User: The target is the PID domain of mouse TBC1 domain family member 4. Where does this minibinder sit on it?

Target sequence: PMLPWLMAEIRRRSQKPDAGGCGAPAAREVILVLSAPFLRCVPAPGAGVGGGAGSGAVQPNTGVFIFEHKAQHISRFIHNSHDLTYFAYLIKAQPDDPESQMACHVFRATDPNQVPDVISSIRQLSKAAMKEDSKPSKDNEDAFYNSQKFEVLYCGR

Starting binder: NRRPYFFFVYEFLPDGGLRAVIYVLEEDDDDDDDGEEIEELYVLRLDPNDDNFEDMFRRMEEAREELERRYRRQ

The predicted pose of the binder on its target:
Amino acid sequence: PMLPWLMAEIRRRSQKPDAGGCGAPAAREVILVLSAPFLRCVPAPGAGVGGGAGSGAVQPNTGVFIFEHKAQHISRFIHNSHDLTYFAYLIKAQPDDPESQMACHVFRATDPNQVPDVISSIRQLSKAAMKEDSKPSKDNEDAFYNSQKFEVLYCGR
Amino acid sequence: NRRPYFFFVYEFLPDGGLRAVIYVLEEDDDDDDDGEEIEELYVLRLDPNDDNFEDMFRRMEEAREELERRYRRQ
């Protein structure tokens, strides 16, 4: 069962915050952009050291996603009582295969009050995705600009 | 002597509902046993049409606080 192993891993990572944050490759500031039906993880503006002084941060999302997932494939959201800013979600690589690889993405919110909003946003996104098969609202341009965004620290998998 | 380590797990159900659960992860002297007999210490569900997340999160936090007190008293 993946869940007990994941809980132990999250506990282990949270016990090392003074040793260099996540202990994995350097944590990266990202924005979680939730716009039905996707959750997208994109680099945060100004987090990259190569920001061009000439053009300014005109487009923080220049078509480079670190990853994107359909909300309907996100099965669980996990956080813990030791550090309310530390959270993770689980996603199935192949939703039709119960034994497909599960991926876990770990984050640290900048404010513990963001975590409830992330959870509720994922649930609403998943609900919208379940109804997409009958009425794909491609007015998503307006929903995308009104999409919820969360600036968090991506700690890896 | 250690503080218990509680996990909040939110399962996004296929019907659009939400199942919120508190688990405890305790250090076990006998590592051959998973020690998962009381894994679901508290369960709360939201129906697909219930969007009262503030109440759900408040209840989850209250449950965590009570569970933490019980574990610290032992």

Model: The binder's first strand pairs with the target's strand around Ser75 to Asn80. On one side lies the target helix carrying Met7 and Arg11, and on the other the helix carrying Ile119 and Arg123. Every structure and binding outcome here comes from computation, not experiment.

User: Call the best design so far the parent. Does editing the binder's Tyr5 to Asp, Ile22 to Leu and Tyr42 to Phe improve affinity?

Model: No, predicted affinity is steady, and the parent stays. Tyr5, on the first strand, rests against the target's Arg11, Asn80 and His82 and hydrogen-bonds to Ser14 and Asn80. Asp keeps only Arg11 but forms a salt bridge with it, which may compensate. Binder positions 22 and 42 make no lasting target contact.

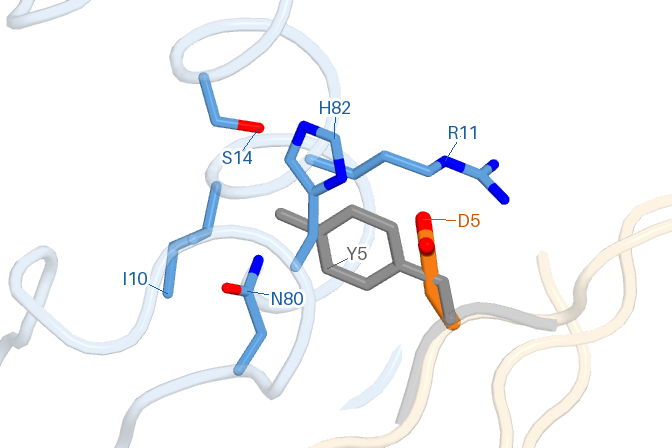
Tyr5 to Asp near target Arg11, Ser14 and Asn80, with the old side chain gray, the new one orange and target residues blue. Throughout, dashed lines are the polar contacts of just the one model drawn; the text counts only contacts that most of the models share.

User: Do Tyr5 to Glu, Glu26 to Val and Gly35 to Asp leave the target bound more firmly?

Model: No, about as firmly in the model, so none is kept. Glu5 retains the target's Arg11 and His82 and the hydrogen bond to Asn80, though it loses Ser14. The binder's Val26 only grazes Arg11, and loop position 35 stays off the interface.

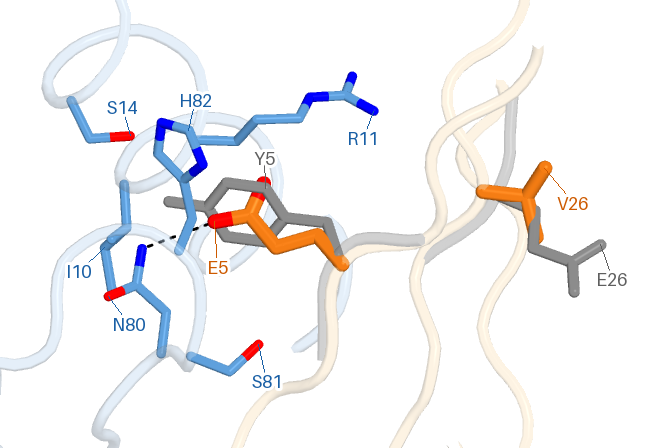
Tyr5 to Glu and Glu26 to Val, with target Arg11, Asn80 and His82.

User: Tell me whether Leu18 to Ile and Glu36 to Leu affect binding.

Model: They seem to: predicted binding improves, and this candidate becomes the parent. On the second strand, Ile18 reaches the target's Arg123, which Leu did not. On the third, Glu36 hardly met the target's Pro4, whereas Leu settles against both Pro4 and Ala8. That nonpolar patch plausibly suits leucine better than a carboxylate, though either edit could supply the gain.

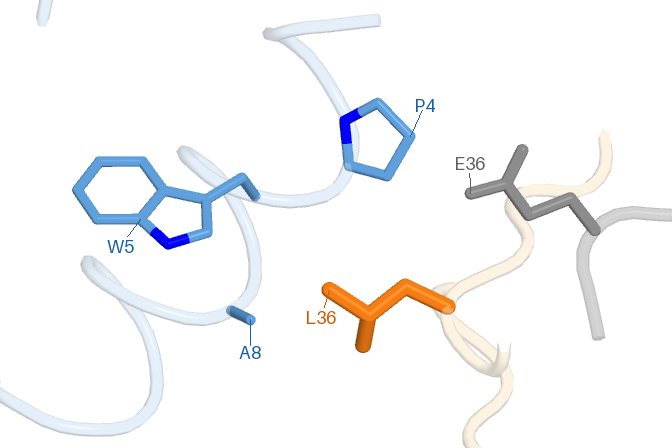
Glu36 to Leu beside target Pro4, Trp5 and Ala8, with the old binder laid onto the new pose.

User: Does the candidate with Phe6 to Met and Phe57 to Tyr lose or gain affinity?

Model: It loses predicted affinity and is dropped. Position 6 keeps its backbone bonds to the target's Ser81. Phe57, on the binder's helix, lies against target Pro116 and Ile119, and Tyr adds His79 and Val115. Burying a hydroxyl in this largely nonpolar spot may be costly. The binder's Tyr5 also trades its bonds to target Ser14 and Asn80 for one to Gln15.

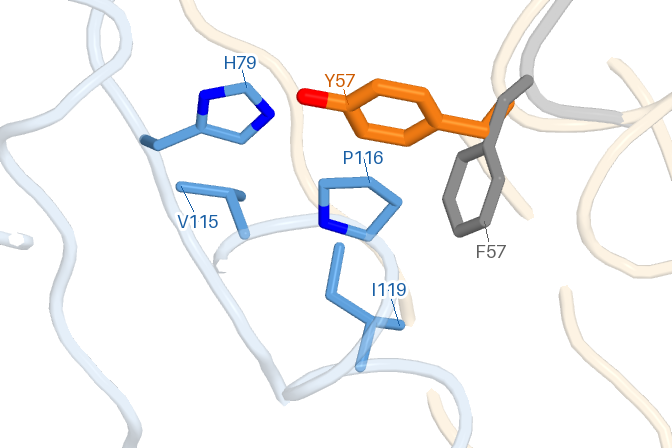
Phe57 to Tyr among target His79, Val115, Pro116 and Ile119.

User: State how Tyr5 to Asp and Glu11 to Asp alter the interaction.

Model: The modelled interaction is diminished, so the parent stands. Asp5 again swaps the ring's broad contacts for a salt bridge to target Arg11. Further along the strand, Asp11 keeps Glu's salt bridge to target Arg76 but no longer lies against it. Since Asp5 was tolerated earlier, the shorter Asp11 is a suspect, although the backgrounds differ.

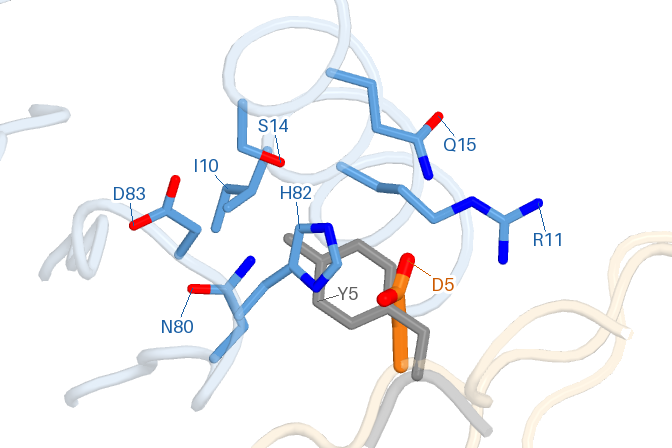
Tyr5 to Asp with target Arg11, Ser14, Asn80 and His82.

User: Would Ile38 to Val and Phe57 to Tyr hurt the binder's grip?

Model: Yes, they are expected to weaken it slightly, and neither is kept. On the third strand, the smaller Val38 keeps the target's Pro4 but exchanges Leu3 for Pro1. Tyr57 again adds target His79 and Val115, and the binder's Tyr5 again shifts toward Gln15. Touching more residues need not mean fitting better.

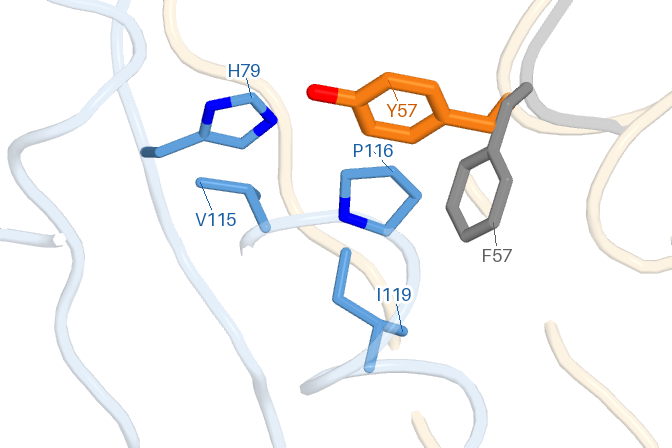
Phe57 to Tyr beside target His79, Val115, Pro116 and Ile119.

User: Do Leu25 to Ile, Leu36 to Asp and Phe57 to Leu improve affinity?

Model: No, computed affinity drops, and the parent stays. Second-strand Ile25 keeps the target's Arg11 but loses Met7 and Ala8. Asp36 lets go of target Pro4 and Ala8, and Leu57 holds Pro116 but not Ile119. Each edit sheds nonpolar contact, so all may contribute.

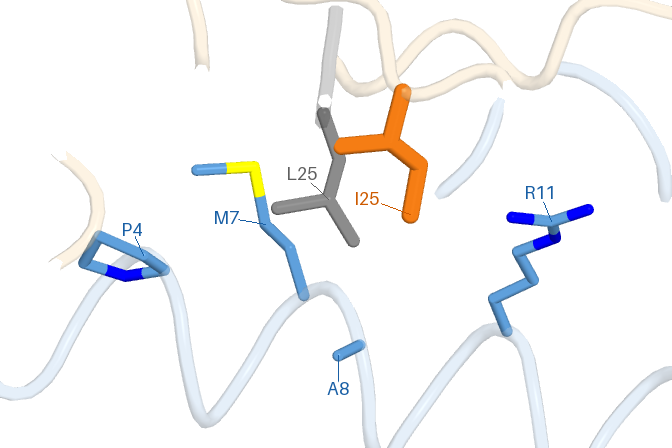
Leu25 to Ile near target Met7, Ala8 and Arg11.

User: Do Tyr5 to Trp, Phe7 to Trp and Gly16 to Glu hold the target more firmly than the parent does?

Model: No, about as firmly by prediction, so they are set aside. Trp5 reaches target Gln15 but lacks tyrosine's hydrogen bonds. Trp7 adds the target's Arg11 and Ile78 to Met7, Ile10 and Asn80. Glu16 loses glycine's backbone bond to target Arg123. Gains and losses may cancel.

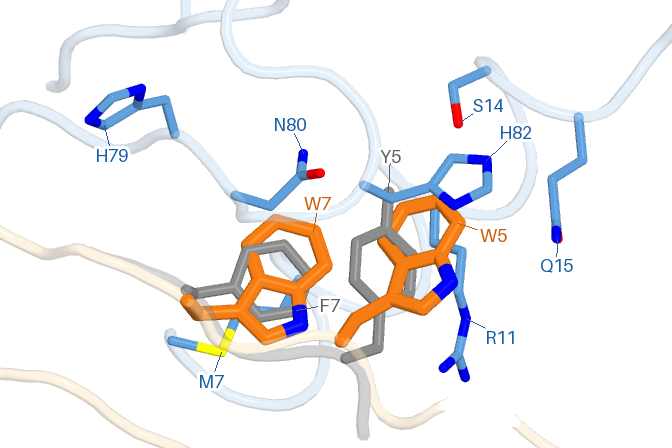
Phe7 to Trp and Tyr5 to Trp, with target Met7, Arg11, Gln15 and Asn80.

User: Tell me whether Phe6 to Met, Phe12 to Tyr and Asp47 to Pro affect binding.

Model: They seem to: modelled binding improves slightly, making this the parent. Met6 adds a backbone bond to target His82. First-strand Tyr12 hydrogen-bonds to the backbone of target Ile119, but loses packing against it and Arg76. Pro47 keeps the backbone bond to target Arg123 and may stiffen its loop. No single edit can take the credit.

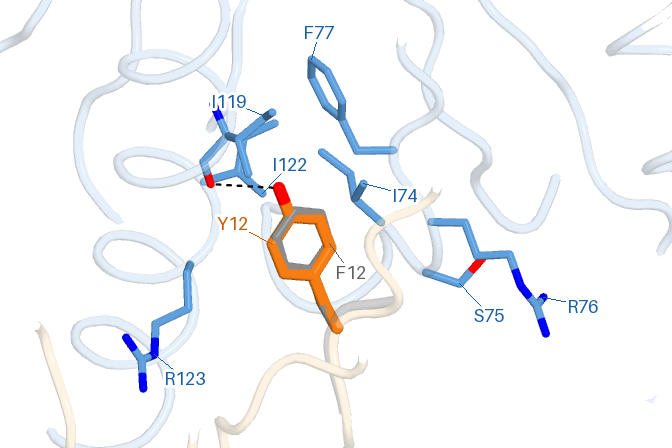
Phe12 to Tyr among target Ile74, Phe77, Ile119 and Ile122.

User: With Phe8 to Met, Tyr12 to Arg and Tyr23 to Leu, is affinity lost or gained?

Model: A great deal of predicted affinity is lost, and the parent remains. Arg12 keeps its backbone pairing with target Ser75 but turns to Gln72, abandoning the pocket of Ile74, Phe77, Ile122 and Arg123. Emptying that mostly hydrophobic pocket is a likely cause. However, Leu23 also loses target Leu3, while Met8 keeps His79 and Ser81 and adds Asn80.

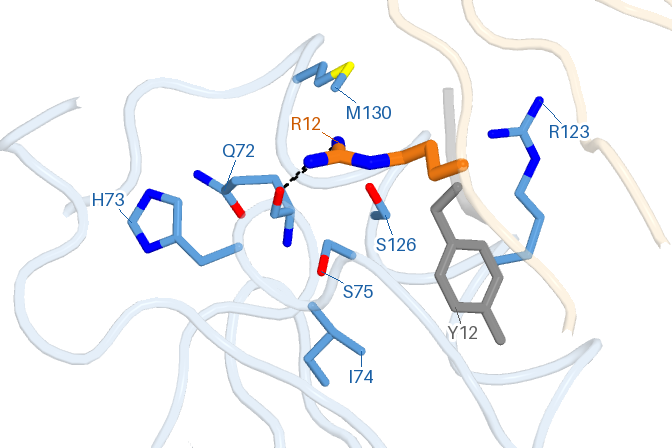
Tyr12 to Arg with target Gln72, Ile74, Ser75 and Arg123.

User: State how Tyr12 to Phe and Ile22 to Leu alter the interaction.

Model: The computed interaction is slightly enhanced, and both edits carry forward. Phe12 gives up the hydroxyl's hydrogen bond and regains close contact with the target's Arg76 and Ile119, suggesting that a plain ring suits the pocket. Leu22 remains off the interface, though an indirect effect is possible.

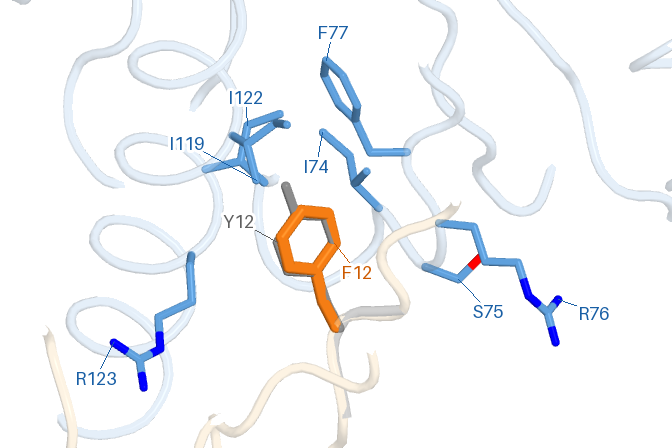
Tyr12 to Phe among target Arg76, Phe77, Ile119 and Ile122.

User: Would Met6 to Phe and Phe12 to Tyr hurt the grip?

Model: Yes, they are predicted to weaken it, so neither stays. Tyr12 again trades packing against target Arg76 and Ile119 for a hydrogen bond. Phe6 keeps its backbone bonds and even leans on target His82, so its contacts show no obvious penalty. If Tyr12 is a liability, its companion edits may have masked that earlier.

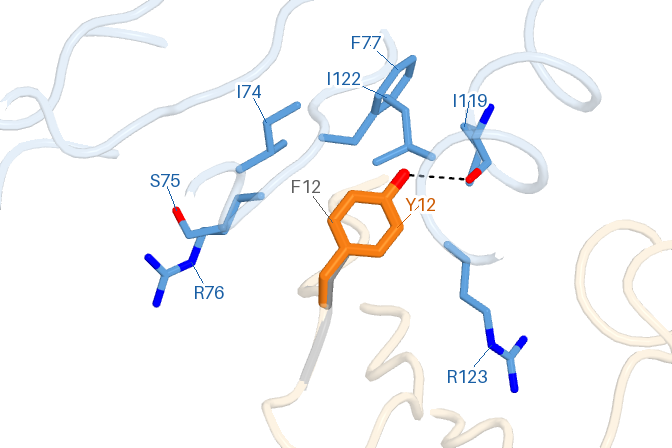
Phe12 to Tyr beside target Arg76, Phe77, Ile119 and Arg123.

User: Do Tyr23 to Gln and Asp51 to Tyr improve affinity?

Model: No, predicted affinity drops, leaving the parent in place. In the binder's loop, Asp51 forms salt bridges with target Arg123 and Lys127. Tyr touches Gln124 and hydrogen-bonds to Lys127 but offers no charge. Second-strand Gln23 keeps target Met7 and loses Leu3. Either loss could matter.

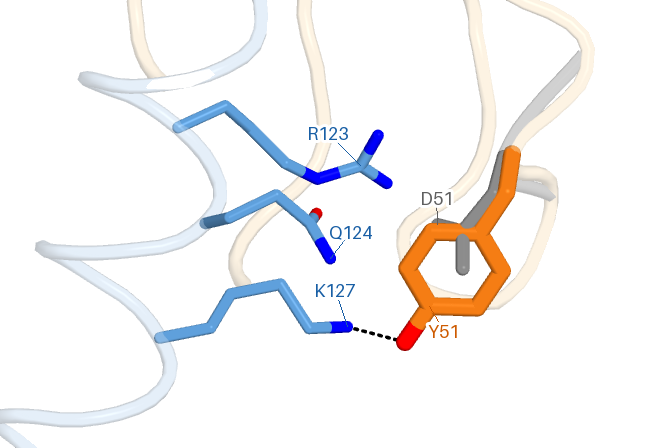
Asp51 to Tyr near target Arg123, Gln124 and Lys127.

User: Do Tyr5 to Asn, Ile38 to Val and Phe57 to Tyr leave the target more firmly bound?

Model: No, less firmly in the model, and the candidate is dropped. Asn5 hydrogen-bonds to target Arg11 but loses Ser14 and Asn80. Val38 retains target Pro4 without Leu3 or Met7, and Tyr57 again reaches His79. Reduced packing and the added hydroxyl may both play a part.

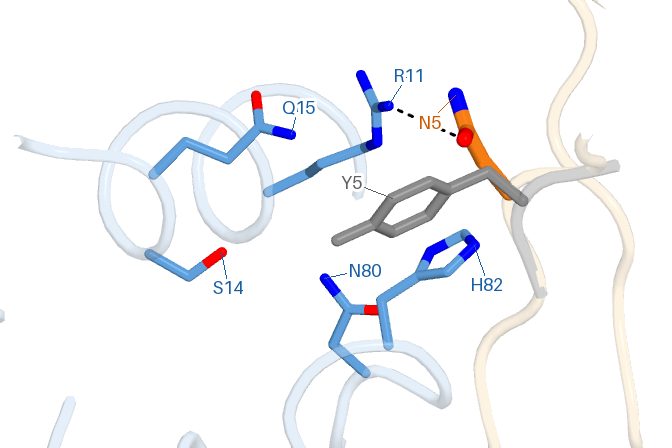
Tyr5 to Asn with target Arg11, Ser14, Asn80 and His82.

User: Which design is best overall?

Model: The current parent, which is predicted to bind far better than the start. It carries Phe6 to Met, Leu18 to Ile, Ile22 to Leu, Glu36 to Leu and Asp47 to Pro.

Final binder: NRRPYMFFVYEFLPDGGIRAVLYVLEEDDDDDDDGLEIEELYVLRLPPNDDNFEDMFRRMEEAREELERRYRRQ

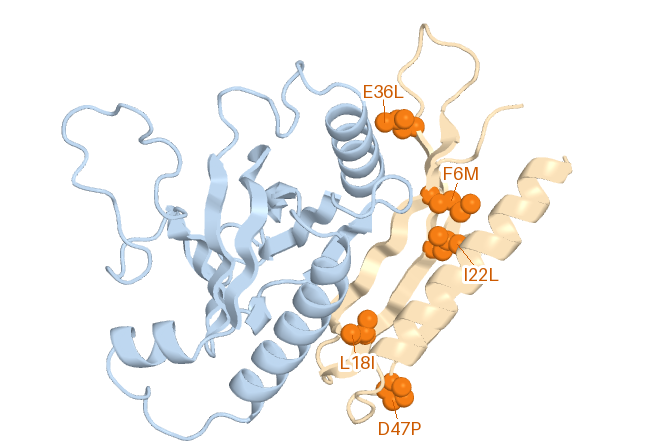
The whole final complex, with the target pale blue, the binder pale orange and side chains that differ from the start as orange spheres.

User: What does this target want from a binder?

Model: The predictions favor a binder strand, from Met6 to Phe12, paired along the target's strand, with Phe12 filling the hydrophobic pocket by target Phe77. They favor the binder's Tyr23, Leu25, Leu36 and Ile38 covering the nonpolar face of the target's first helix. Across the site, they favor binder Phe57 against target Pro116 and Ile119, binder Ile18 against Arg123, and an acidic residue at binder position 51 facing Arg123 and Lys127. Binder position 5 appears more tolerant, accepting aromatic or acidic side chains in some combinations.

Because the edits come in groups, each preference is an inference. On that basis, the predictions argue against charge at binder positions 12 and 36, Tyr or Leu at 57, and smaller side chains at 11, 23 and 38.